# Mutating a helical minibinder against an Aquincola PEP-CTERM protein

The target is an FxDxF family PEP-CTERM protein from Aquincola, possibly one domain of it.

Target sequence: MNLSRQATRRLATVALAAAAALGATTAQAVDLALDWGTHGPARLAQHNPGPEGSFFVDTYSFSLDAGSWQIASTAVANELMLGGNAVYSIIGGSYGLYADPDGTPESGDEDLVGGTMSNFDGTTGELSMQATVGQGRYYYLVTGLAFGSAGGAYQLTSAVAAVPEPGSAAMLLAGAAVLGGIGWRRRRGDQKR

Starting binder sequence: QEEEVTEEERKELYEKTKKRMEKNHPKYSRLSDEIADALLDSLESPEEFRELIEFFKELEAAE

Structure prediction before any mutation:
Amino acid sequence: MNLSRQATRRLATVALAAAAALGATTAQAVDLALDWGTHGPARLAQHNPGPEGSFFVDTYSFSLDAGSWQIASTAVANELMLGGNAVYSIIGGSYGLYADPDGTPESGDEDLVGGTMSNFDGTTGELSMQATVGQGRYYYLVTGLAFGSAGGAYQLTSAVAAVPEPGSAAMLLAGAAVLGGIGWRRRRGDQKR
Amino acid sequence: QEEEVTEEERKELYEKTKKRMEKNHPKYSRLSDEIADALLDSLESPEEFRELIEFFKELEAAE
Repeated sequence: MNLSRQATRRLATVALAAAAALGATTAQAVDLALDWGTHGPARLAQHNPGPEGSFFVDTYSFSLDAGSWQIASTAVANELMLGGNAVYSIIGGSYGLYADPDGTPESGDEDLVGGTMSNFDGTTGELSMQATVGQGRYYYLVTGLAFGSAGGAYQLTSAVAAVPEPGSAAMLLAGAAVLGGIGWRRRRGDQKR
Repeated sequence: QEEEVTEEERKELYEKTKKRMEKNHPKYSRLSDEIADALLDSLESPEEFRELIEFFKELEAAE
């Protein structure tokens, strides 16, 4: 392993990106902010955050019409190595779904659906976040460190389905499930494989 | 991986991560603790940990 080679390469990348930002920052987005409008039955987002060495904060906004909705999402990083170097890599990938009633993403944690963000990496394509949500504005927020020489790469999928009219029995069942321990912190001693 | 990461090294990486994230995105500074936690939790070995510290130091020196 050669830290000097990696450090030299990253220095060149950072310096090139800084020069590009000074001369052409107005033309190059570091983060993505995208409005999906009304969420259809399914959405797929793909993004190449960068440059290498930058933290990204991507947002995907949408609205849901009147009613109750089940929403599910998955995030996965596309990890690629060539010759011992990371070409696409995200370190510390994380995402969450926020309710956005006032249109300001700086809102506190109580707007986070499910109470916590989900980590993602190259192995998380089989894991999903699921929740029941109502009419309103929402956004997914996706964060991480772009670590590959070409930056990071990830996919986010999102699907919604209408839930039949809520009833007292449905609310009682949901309350029982919550009392079963949803939302408390688990030790993630095996966050990586 | 003969050595575990020291508490000083953990604190150094944690603070460098927060500082850089907050510099990149001041309006999202409320996320800096969660992002730093996620980043540190994603590292599998002391070598990766120390390489990332050096990576951030090189970025800072170039700025």

The site is a largely hydrophobic strand surface that includes target F55, V57, I91, L141 and L145, bordered by polar loops carrying D31 and E106. The 63-residue binder meets it with three helices and the loop after helix 1. All structures are modelled, and each mutation's effect is inferred from computation rather than measured. Each candidate is compared with the reference, the best design so far.

## E34L/L39T/E44L/F55I

With E34L/L39T/E44L/F55I, predicted affinity decreases sharply. No reliable pose emerges, so only the old contacts offer clues. Binder L39 in helix 2 covers target F55, I91 and L145, and binder F55 in helix 3 lies against target G53 and F147. Both lose hydrophobic bulk, a plausible cost. Binder E34 only grazes target M117, and loop residue E44 has no steady partner.

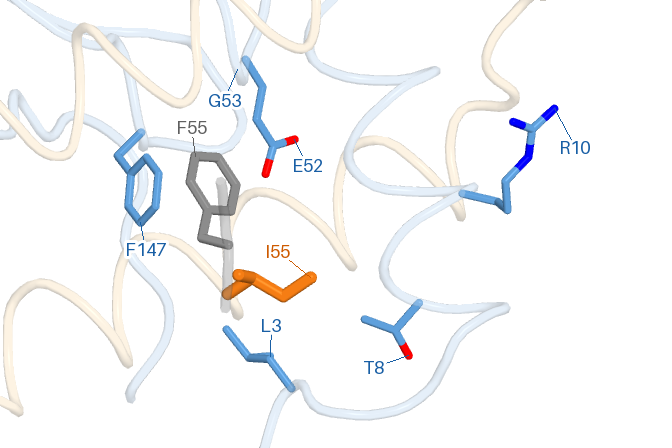
Binder F55I near target G53 and F147, with the old side chain gray, the new one orange and target residues blue. Only one of the repeated predictions is pictured each time, with dashes for its possible hydrogen bonds; the description keeps to bonds found in a majority of the models.

## H25Q/F56L

Predicted affinity decreases steeply for H25Q/F56L, leaving no dependable pose. In the reference, binder loop residue H25 hydrogen-bonds to target D31 and the F55 backbone, while binder F56 in helix 3 rests on target F55 and L145. Leucine may be too small to replace that ring, though the mutations are not separated here.

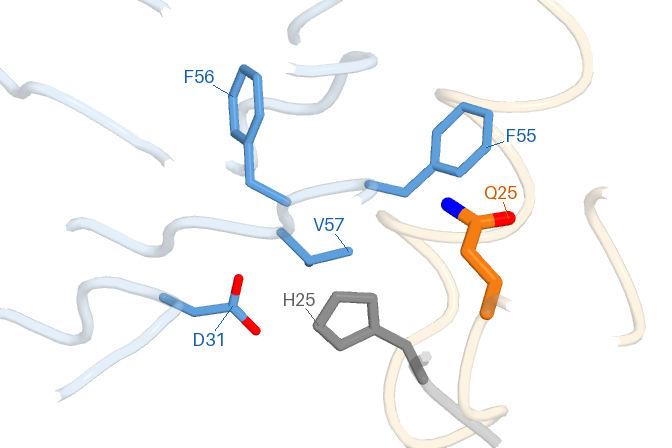
Binder H25Q overlaid on the earlier pose, beside target D31, F55 and V57.

## H25Q/E34H

H25Q/E34H increases predicted affinity and becomes the reference. Binder Q25 keeps both of the histidine's hydrogen bonds and its contact with target V57. In helix 2, H34 bonds to target D109, a partner that glutamate would tend to repel. Neither mutation can take sole credit, but this result points to F56L as the previous candidate's likelier problem.

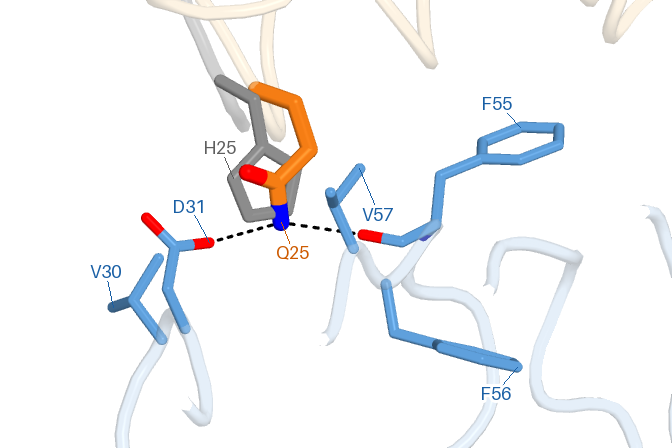
Binder H25Q with target D31, F55 and V57.

## S42Y/L52T

S42Y/L52T leaves predicted affinity about unchanged, so the reference stays. Binder position 42 in helix 2 trades a hydrogen bond to the target G92 backbone for packing against I91 and G92. In helix 3, T52 only brushes target I91, where leucine reached both I91 and F147. The pose shifts, and gains and losses may cancel.

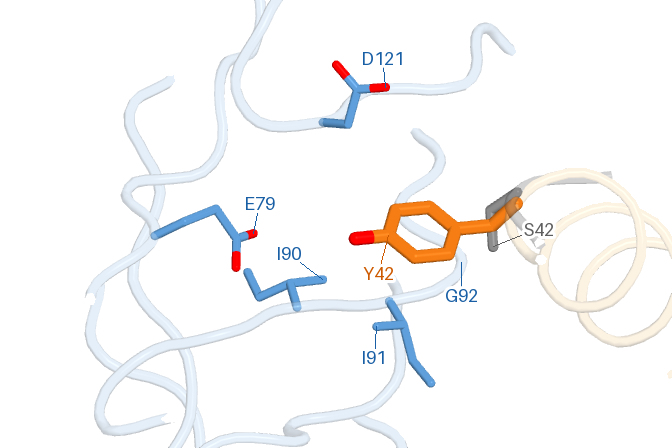
Binder S42Y near target I91 and G92.

## T17M/K27Y/A38H/F56Q

For T17M/K27Y/A38H/F56Q, predicted affinity decreases greatly, and no convincing pose forms. Binder T17 in helix 1 and F56 both contact target F55 in the reference, and polar glutamine seems a poor match for that ring. Histidine might also crowd the spot where binder A38, in helix 2, skims target G92, S94 and N119. Loop residue K27 hardly reaches target E106.

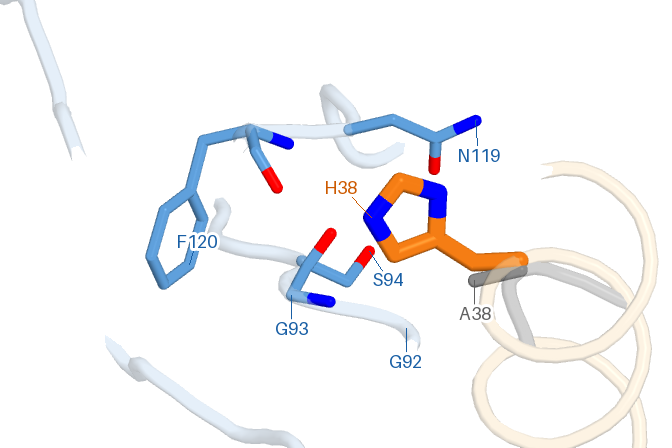
Binder A38H overlaid on the earlier pose, near target G92, S94 and N119.

## Q25I/K27Y/L31A/E58S

Q25I/K27Y/L31A/E58S brings a large decrease in predicted affinity. Binder I25 still touches target V57 but loses the hydrogen bonds to D31 and the F55 backbone. In helix 2, A31 scarcely reaches target L141, which leucine covered. These losses, in a shifted pose, probably outweigh binder Y27 settling against target E106. Position 58 in helix 3 has no steady contact either way.

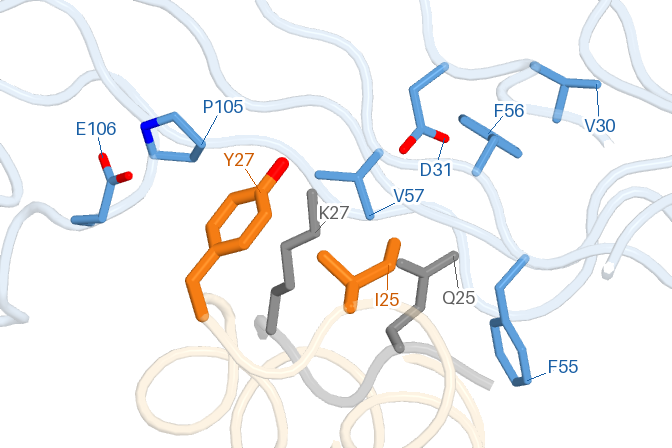
Binder Q25I and K27Y with target D31, F55, V57 and E106.

## N24Q/A38S

Predicted affinity holds roughly level with N24Q/A38S, and the reference stands. In helix 1, binder Q24 bonds to the backbone of target G53 as well as F55, but gives up the asparagine's packing on S54 and F55. Binder S38 adds a hydrogen bond to target N119, while binder L59 leaves target G53. The exchanges appear to balance.

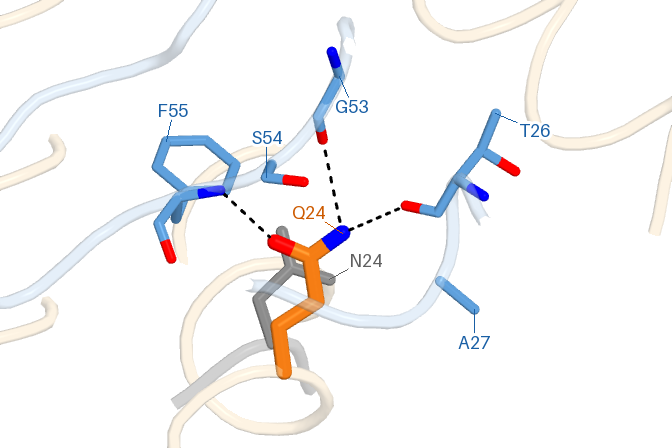
Binder N24Q beside target G53, S54 and F55.

## Y28K/R30K/E51Y/F56Y

With Y28K/R30K/E51Y/F56Y, predicted affinity decreases. Binder loop residue K28 forms a salt bridge with target D31 but loses the tyrosine's contact with L141. In helix 2, K30 merely rests on target E106, whereas arginine bonded to the E106 and S107 backbone and paired with D109. Binder Y56 nearly loses target F55 and L145, perhaps because its hydroxyl suits them poorly. A new bond from Y51 in helix 3 to target R10 apparently cannot compensate.

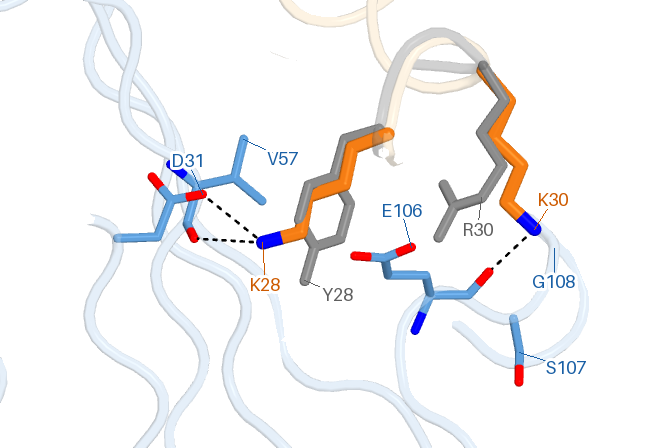
Binder Y28K and R30K near target D31, V57 and E106, with the old binder overlaid on the new pose.

## R20L/M21A/L31F/E51N

Predicted affinity decreases markedly for R20L/M21A/L31F/E51N. Binder L20 and A21 in helix 1 still touch target F55, F31 reaches target Y98 as well as L141, and N51 has no steady partner. Elsewhere, binder Y28 loses target L141 and binder L52 loses target F147. These modest changes do not readily explain so large a drop.

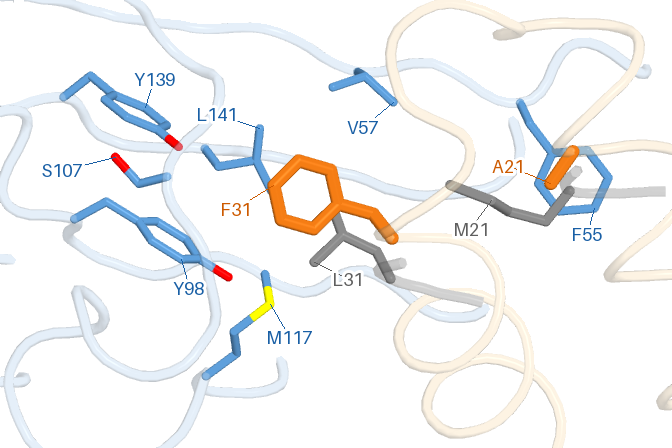
Binder L31F and M21A with target F55, Y98 and L141.

## N24T/Q25F/R30L/E51L

N24T/Q25F/R30L/E51L decreases predicted affinity substantially. Binder T24 and F25 lose their hydrogen bonds to the target F55 backbone, and F25 lies against target D31 without bonding to it. Binder L30 gives up the arginine's polar links to the target E106 loop, while L51 meets target L11. The pose shifts and target L141 loses both binder Y28 and L31. The new hydrophobic contacts seem a poor substitute.

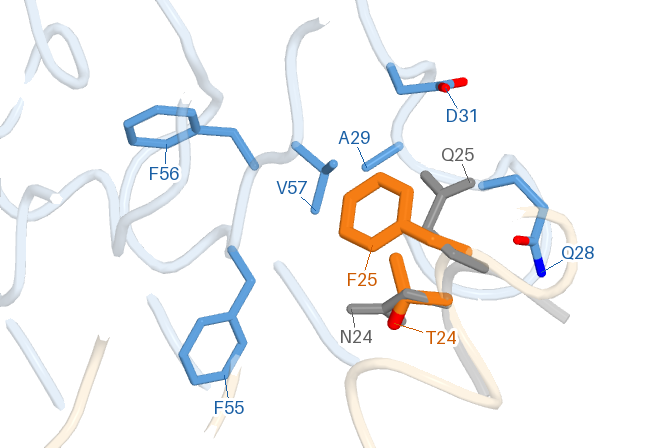
Binder Q25F and N24T near target Q28, D31 and F55, with the old binder overlaid on the new pose.

## I35V/A38S/L39V/E47Q

Predicted affinity increases with I35V/A38S/L39V/E47Q, which becomes the reference. In helix 2, binder V35 keeps target F55 but releases T143, and V39 keeps F55 and I91 but releases L145. Binder S38 sits against target G92 and bonds to N119, while Q47 in helix 3 has no steady contact. The pose shifts, so smaller hydrophobic side chains may let the helix seat better. A38S brought no net gain alongside N24Q, and no single mutation can be credited.

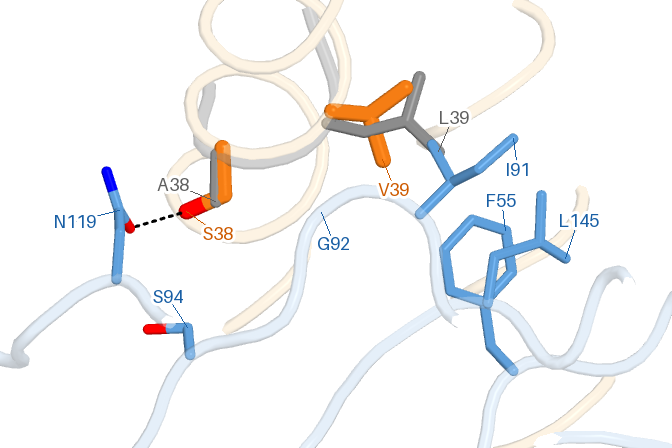
Binder L39V and A38S with target F55, I91, G92 and N119.

## M21F/R30H

M21F/R30H makes little difference to predicted affinity and is not kept. Binder F21 extends from target F55 to V57, while H30 loses the arginine's bond to the target S107 backbone and only grazes that loop. Extra aromatic packing may offset the loss.

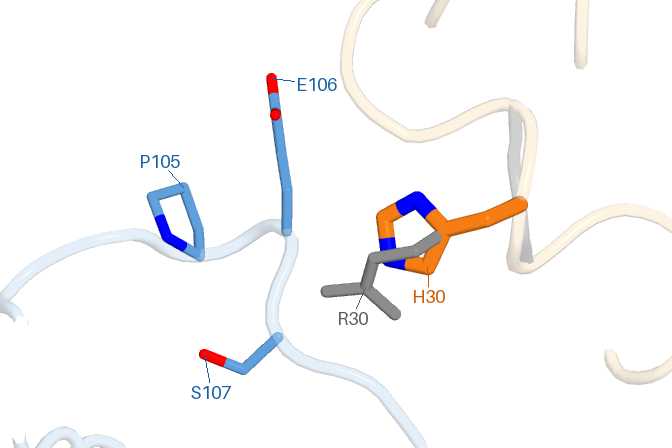
Binder R30H near target E106 and S107, with the old binder overlaid on the new pose.

## E54L/E58Y

With E54L/E58Y, predicted affinity is essentially unchanged, and the reference remains. Both positions lie in binder helix 3. Position 54 has no steady contact before or after, and Y58 meets target A18 in a shifted pose, where glutamate brushed T8. Both appear peripheral.

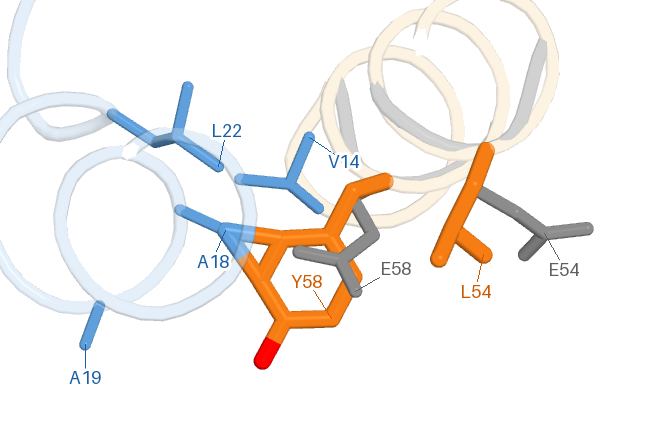
Binder E58Y and E54L near target A18, with the old binder overlaid on the new pose.

## H34L/V39Q

Predicted affinity decreases heavily with H34L/V39Q, and no trustworthy pose results. In the current reference, binder H34 bonds to target S94 and lies against M117, and leucine cannot make that bond. V39Q puts a polar group where valine meets target F55 and I91. The first candidate also paired L34 with a polar residue at 39, so either could be responsible.

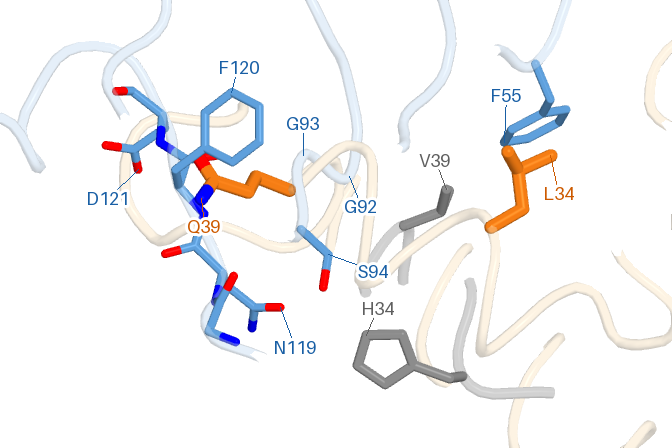
Binder H34L and V39Q overlaid on the earlier pose, near target F55, G92 and S94.

## R20Y/R30P/E51N/F56Y

R20Y/R30P/E51N/F56Y produces a steep decrease in predicted affinity, with a shifted pose. Binder Y20 loses the arginine's bond to the target G53 backbone. Binder P30 loses target S107 and G108 and may distort helix 2. Binder Y56 again makes only faint contact with target F55 and L145, and N51 gives up a marginal touch on target S4.

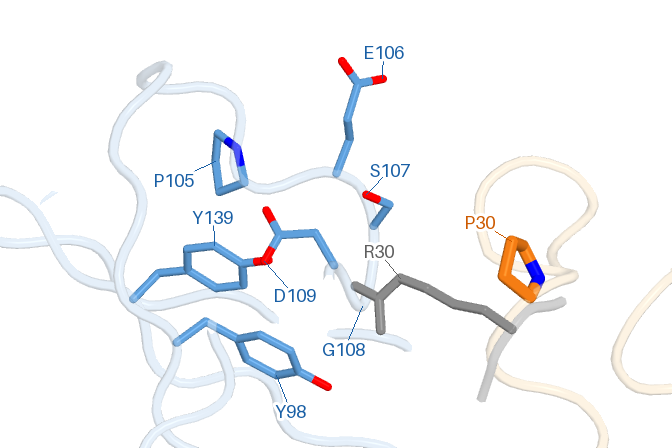
Binder R30P near target S107 and G108.

## What the predictions favor

The best design carries H25Q/E34H/I35V/A38S/L39V/E47Q, with a confidently modelled interface and higher predicted affinity than the start.

Final binder sequence: QEEEVTEEERKELYEKTKKRMEKNQPKYSRLSDHVADSVLDSLESPQEFRELIEFFKELEAAE

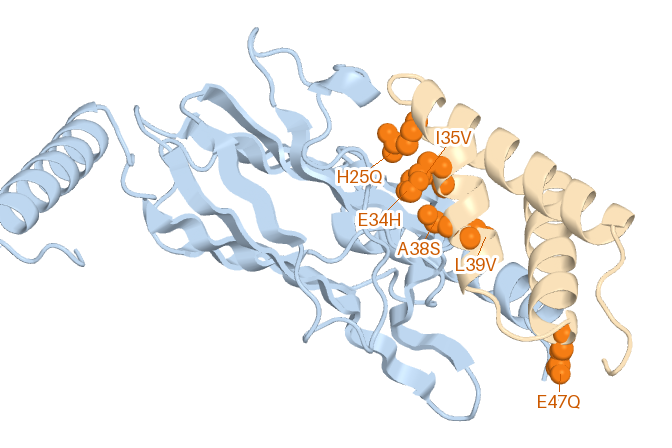
The final complex, with the target pale blue, the binder pale orange and mutated side chains as orange spheres.

The predictions favor a largely hydrophobic cradle around target F55, formed by binder T17, R20, M21, V35, V39 and F56. Valine suffices at binder positions 35 and 39. Binder Y28 and L31 cover target L141, L52 meets target I91, and the binder's own F55 meets target G53 and F147.

Around this core, they favor hydrogen-bonding side chains: arginine at binder position 20 and asparagine or glutamine at 24 for the target strand backbone, glutamine or histidine at 25 for that backbone and D31, histidine at 34 for S94, and serine at 38 for N119. Binder R30 holds the target S107 backbone, though histidine is tolerated alongside M21F.

Because mutations come in groups, the cautions are inferences. The predictions argue against replacing binder F56 with leucine, glutamine or tyrosine, putting polar residues at 39, exchanging L31 for alanine or phenylalanine, and placing hydrophobic residues at 25, 30 or 34.